Interviewer: One arginine on the target meets a whole cluster of the nanobody's side chains. The target is a DUF3343 domain-containing protein from a Clostridia bacterium: MGERVCLILTFYSSHFAIKLESVCQANDIPGKLIPVPRSISSSCGIALQAEVRDQEIIEQMAKEKGIEIEQVIAYKIEERKSILRSFFSGKSEK

The starting nanobody is: QVQLVESGGGLVQVGGSLRLSCVVSGSVSSLFIYGWYRQAPGKRREMVADITRSGSARYAGSVKGRFTISRDNAKKTSYLQMNNVKPEDTGVYYCRLLADNPYWGQGTQVTVSS

The predicted pose of the binder on its target:
Amino acid sequence: MGERVCLILTFYSSHFAIKLESVCQANDIPGKLIPVPRSISSSCGIALQAEVRDQEIIEQMAKEKGIEIEQVIAYKIEERKSILRSFFSGKSEK
Amino acid sequence: QVQLVESGGGLVQVGGSLRLSCVVSGSVSSLFIYGWYRQAPGKRREMVADITRSGSARYAGSVKGRFTISRDNAKKTSYLQMNNVKPEDTGVYYCRLLADNPYWGQGTQVTVSS
């Protein structure tokens, strides 16, 4: 409830991750490439970390640029004394 | 043909308040994010605030706690309430709409006098 949550997007290849990071940067949408967290199964080892509030625009920009997203996950970041993470998992349509 | 028209700029004294407005006209598919940016002479344009369709707001550290962004979806309008203004807030303020494309207004001058 008062925990920090970020958005994690996974991709079928690193090319898509790099392209979407570039699109986000061009539009002043926070986003950076990270290694996929170990708890997330994905097709490649690179993910985009973004803010949950930006999910709609990121998905729209990806769609407009032909960038295929594998998964869109609300990823819970525990701040202290916990390594457990909660997930809100969803796969992007298309 | 989408147009963004800013208003409300002008001269304001240090510690004073000013409210900027940005009205969107024309057809856009979705009004995802309104933003406010500013540019002082000789400096790069910087983001001041933005706000999502659901009302989630984000602020630059230099204005947090002093400025408030809001939006009226029915009126296709974004507002920037500037309180406790400082000399460093002087600049041209630009409205931005991120929709199917980014759209920009022409800017409105805010000058903070000491």

How do they fit together?

Designer: Numbering each chain sequentially, that is target Arg53, surrounded by the binder's CDR2 loop. CDR1 and CDR3 meet at target Ile57, on a helix. All structures and shifts in binding here are predictions, not measurements.

Interviewer: The first trial changes the binder with T52P. Thr52 rests against target Arg53. What happens?

Designer: It ranks far worse, with no reliable pose. Proline probably distorts the CDR2 backbone.

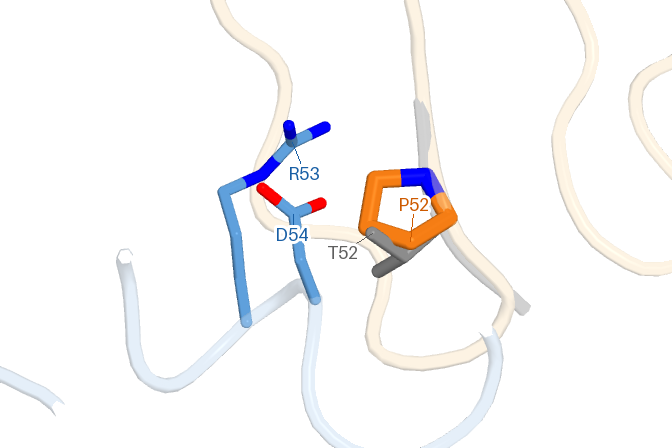
T52P laid onto the earlier pose near target Arg53 and Asp54, with the old side chain gray, the new orange and target residues blue. In every panel, a dashed line is a polar contact in that particular model; the text counts only contacts that most of the models share.

Interviewer: And L98A? In CDR3, Leu98 touches target Asn27, Ile29 and Ile57.

Designer: That is predicted to be very harmful. No convincing complex emerges, likely because alanine is too short to cover the isoleucines.

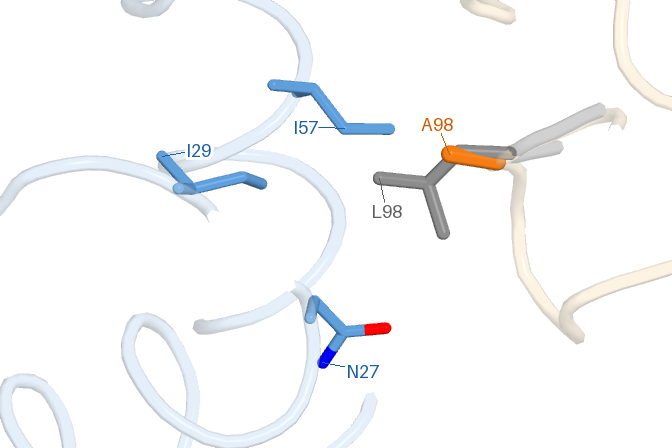
L98A beside target Asn27, Ile29 and Ile57.

Interviewer: What about T52R, at the threonine against target Arg53?

Designer: It ranks worse. The new arginine pairs with target Asp54 but lies against target Arg53, which loses its salt bridge to binder Asp50. A long, positive side chain may disturb an arrangement that threonine accommodates.

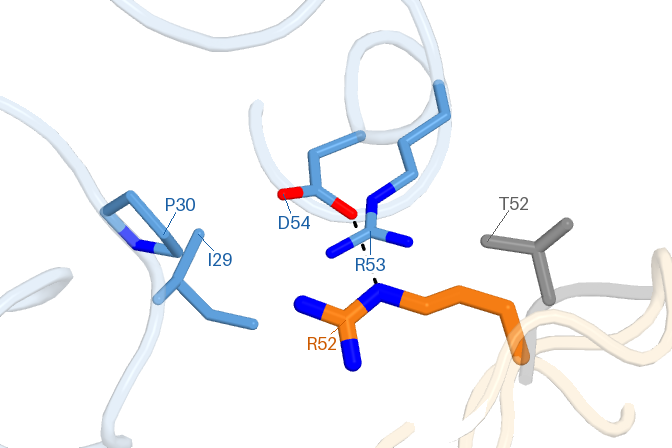
T52R among target Ile29, Pro30, Arg53 and Asp54.

Interviewer: L98F replaces the leucine over target Ile29 and Ile57 with an aromatic residue.

Designer: It ranks far worse and cannot be placed with confidence. Taken with alanine, that suggests this spot needs leucine's size and shape.

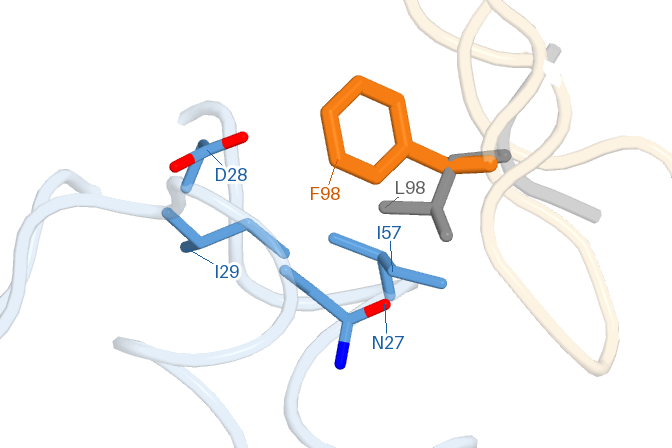
L98F with target Asn27, Asp28, Ile29 and Ile57.

Interviewer: R58Y? Binder Arg58 forms salt bridges with target Glu51 and Asp54 while leaning on Pro30 and the like-charged Arg53.

Designer: The predicted harm is large, and the pose is uncertain. Pairing with those acids apparently outweighs the nearby repulsion, and tyrosine has no charge to offer them.

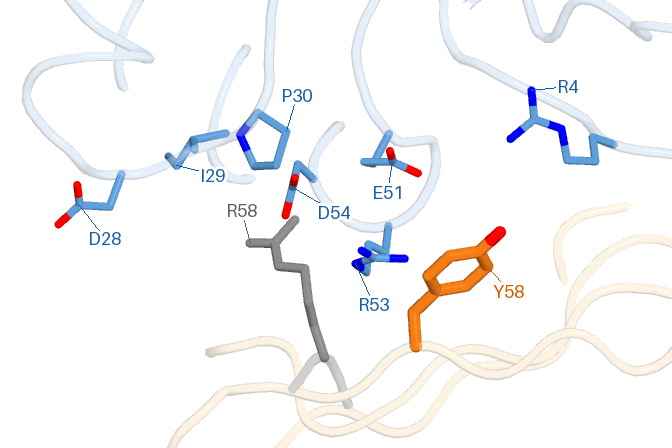
R58Y near target Pro30, Glu51, Arg53 and Asp54.

Interviewer: D50N turns the aspartate paired with target Arg53 into an amide.

Designer: It ranks far worse, leaving no dependable pose. Asparagine is nearly the same size, which points to the negative charge as what matters.

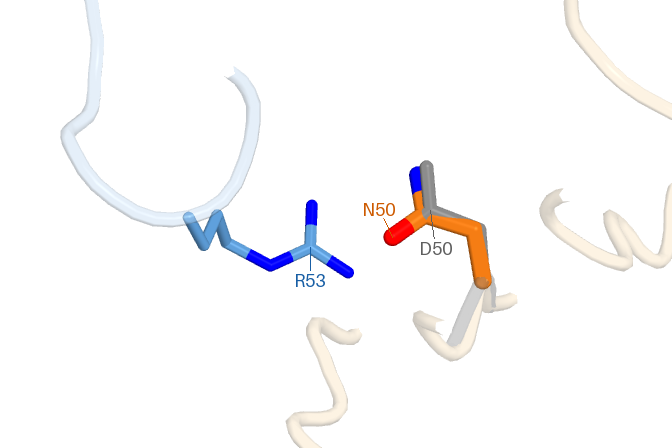
D50N laid onto the earlier pose beside target Arg53.

Interviewer: And D50Y, at that same salt bridge?

Designer: This ranks worse. The binder shifts, with Tyr50 touching target Ile29 and Ile57 and hydrogen-bonding to Asp54, while binder Tyr37 loses its hydrogen bond to target Asp28. The new contacts seem not to repay the lost charge pair.

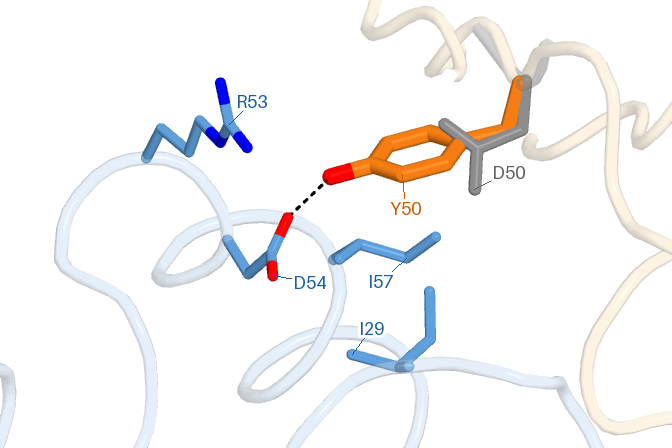
D50Y with target Ile29, Arg53, Asp54 and Ile57, the old binder laid onto the new pose.

Interviewer: In CDR1, Ile33 sits against target Ile57. How does I33L fare?

Designer: It is predicted to be very harmful, with no trustworthy placement. Leucine is equally hydrophobic, so isoleucine's branching near the backbone may be important.

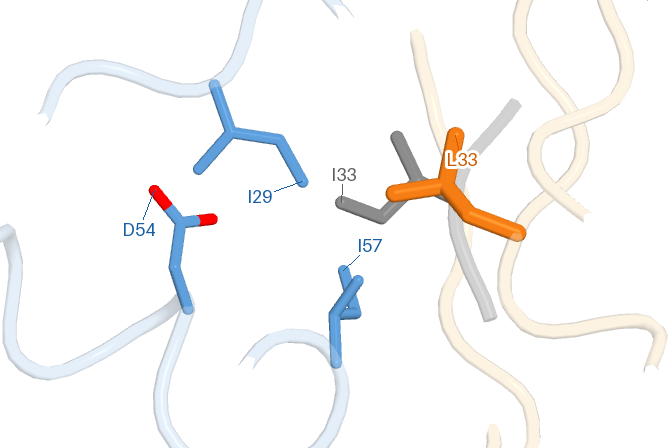
I33L near target Ile29, Asp54 and Ile57.

Interviewer: A99S adds a hydroxyl in CDR3, where Ala99 just grazes target Ile57.

Designer: It ranks better and joins the working design. Ser99 only brushes target Ile57 and Gln60, and binder Ser56 stops packing against target Arg53. The contacts don't explain the gain.

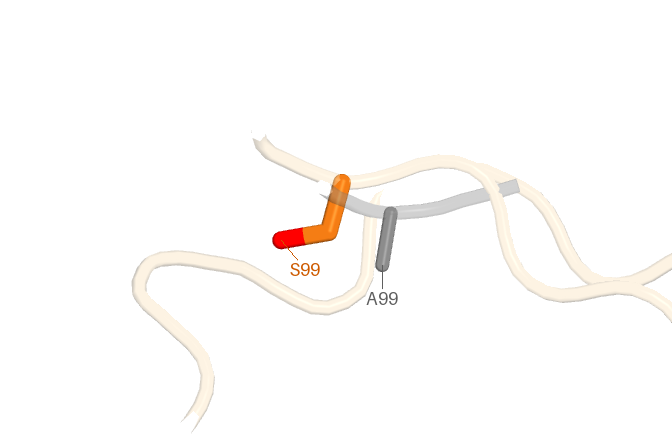
A99S, with no target residue close enough to draw.

Interviewer: With Ser99 in place, what does I33L do at the contact with target Ile57?

Designer: Again it ranks far worse. Leu33 merely skims target Ile29 and Arg53, and binder Arg58 loses its salt bridge to target Asp54. That fits a need for isoleucine's shape.

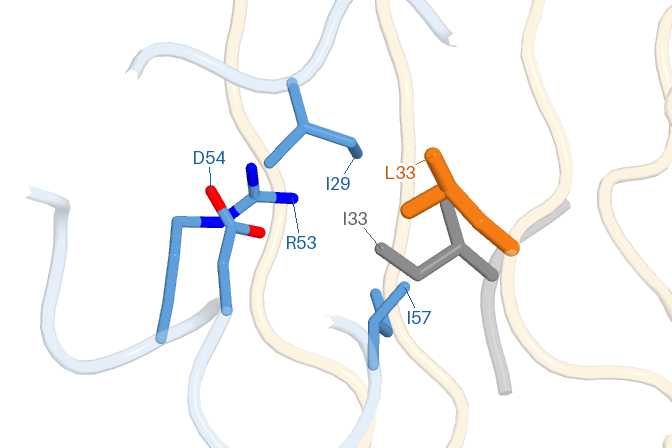
I33L with target Ile29, Arg53, Asp54 and Ile57.

Interviewer: N101P? Binder Asn101 has no consistent contact with the target.

Designer: The change is predicted to be harmful. Proline finds no steady partner either. Binder Arg96 and Asp100 gain contacts, but Phe32 comes away from the target helix, so a stiffer CDR3 may alter how CDR1 sits.

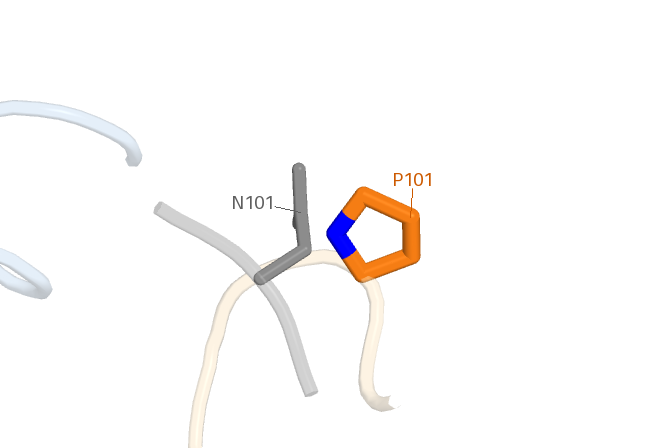
N101P, with no target residue within drawing range.

Interviewer: F32L changes that phenylalanine, which lies across target Glu56, Ile57 and Gln60.

Designer: It ranks better, so the working design now carries F32L and A99S. Leucine touches the same residues. It may fit the helix more comfortably, though the contacts alone don't say why.

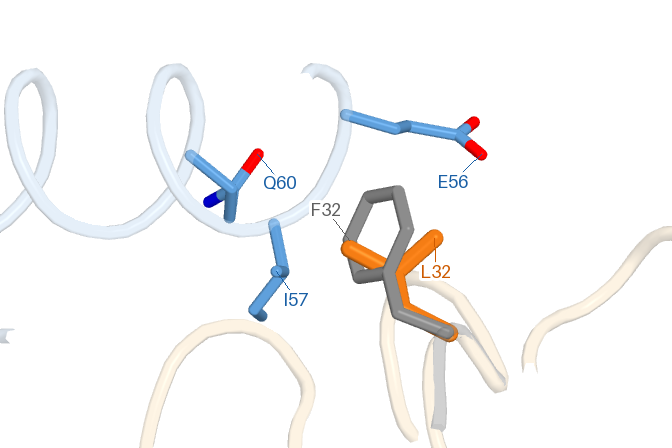
F32L beside target Glu56, Ile57 and Gln60.

Interviewer: D50R reverses the charge that pairs with target Arg53.

Designer: That ranks far worse, without a credible pose. Like asparagine and tyrosine, arginine removes the acid, and it presumably adds repulsion too.

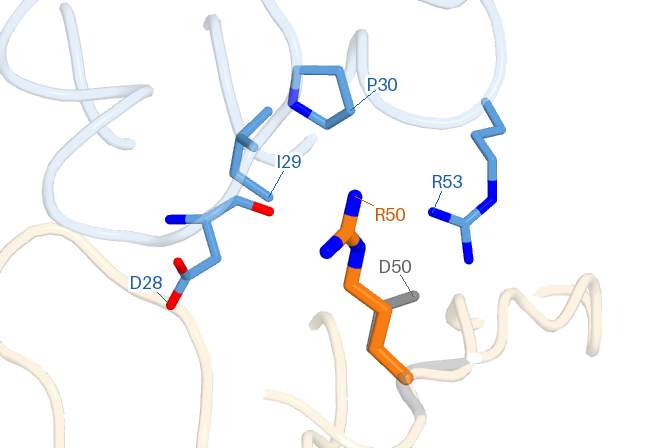
D50R laid onto the earlier pose near target Asp28, Ile29, Pro30 and Arg53.

Interviewer: What about D100G? Binder Asp100 presses against target Glu64.

Designer: It is predicted to be helpful and enters the working design. Gly100 lightly touches target Ile57, Gln60, Met61 and Glu64, and binder Asn101 gains a backbone hydrogen bond to Glu64. Relief of repulsion between the acids is a likely reason, perhaps aided by glycine's flexibility.

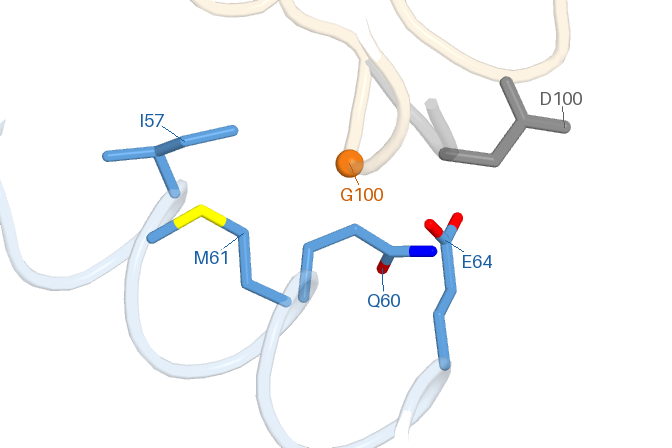
D100G with target Ile57, Gln60, Met61 and Glu64, the old binder laid onto the new pose.

Interviewer: R96H? In the working design, Arg96 hydrogen-bonds to the backbone of target Asn27.

Designer: It ranks worse. His96 makes no lasting contact, and the bond from binder Asn101 to target Glu64 disappears. Histidine probably lacks the reach.

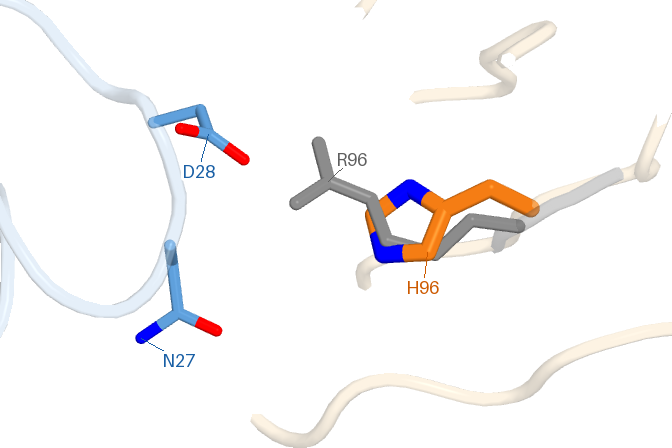
R96H near target Asn27 and Asp28.

Interviewer: And I33P, at the isoleucine against target Ile57?

Designer: It is predicted to do great harm. Proline still touches Ile57, and some contacts appear elsewhere, but binder Leu32 loses target Glu56, Ile57 and Gln60. Isoleucine's shape may help seat the surrounding residues as well as itself.

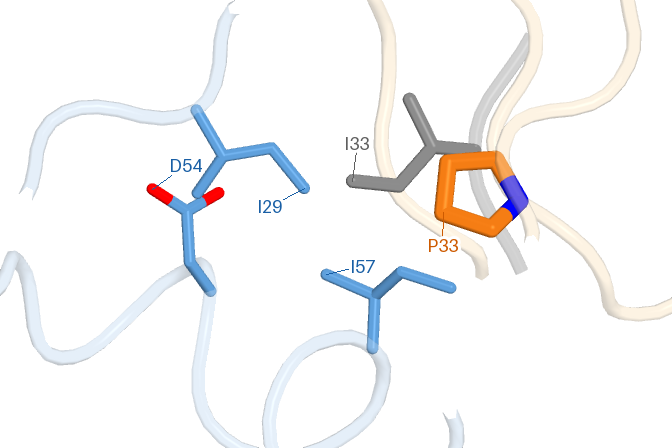
I33P beside target Ile29, Asp54 and Ile57.

Interviewer: Which design comes out best?

Designer: The one carrying F32L, A99S and D100G. It ranks far better than the start and has a confidently predicted interface: QVQLVESGGGLVQVGGSLRLSCVVSGSVSSLLIYGWYRQAPGKRREMVADITRSGSARYAGSVKGRFTISRDNAKKTSYLQMNNVKPEDTGVYYCRLLSGNPYWGQGTQVTVSS

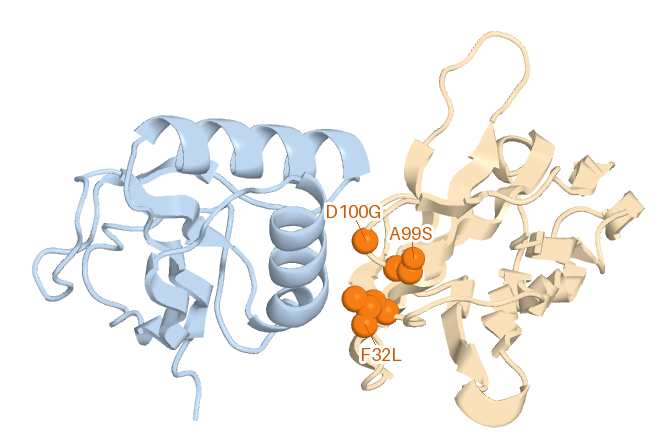
The whole final complex, target pale blue and binder pale orange, with orange spheres marking F32L, A99S and D100G.

Interviewer: So what does this target want from a binder?

Designer: The predictions favor matched charges in CDR2: an acid at position 50 for target Arg53, a compact threonine at 52, and arginine at 58 for target Glu51 and Asp54. Around target Ile57 they favor closely fitted aliphatic side chains, the binder's Leu32, Ile33 and Leu98. Elsewhere in CDR3 they prefer a long arginine at 96 reaching target Asn27, serine at 99, and glycine over aspartate at 100, beside target Glu64. Binder Tyr37 and Arg53 also engage target Asp28 and Glu56 respectively, though no trial tests them.

They disfavor proline at binder positions 33, 52 and 101, removing the charges at 50 or 58, adding a positive charge at 52, and reshaping Ile33 or Leu98, even with another hydrophobic residue.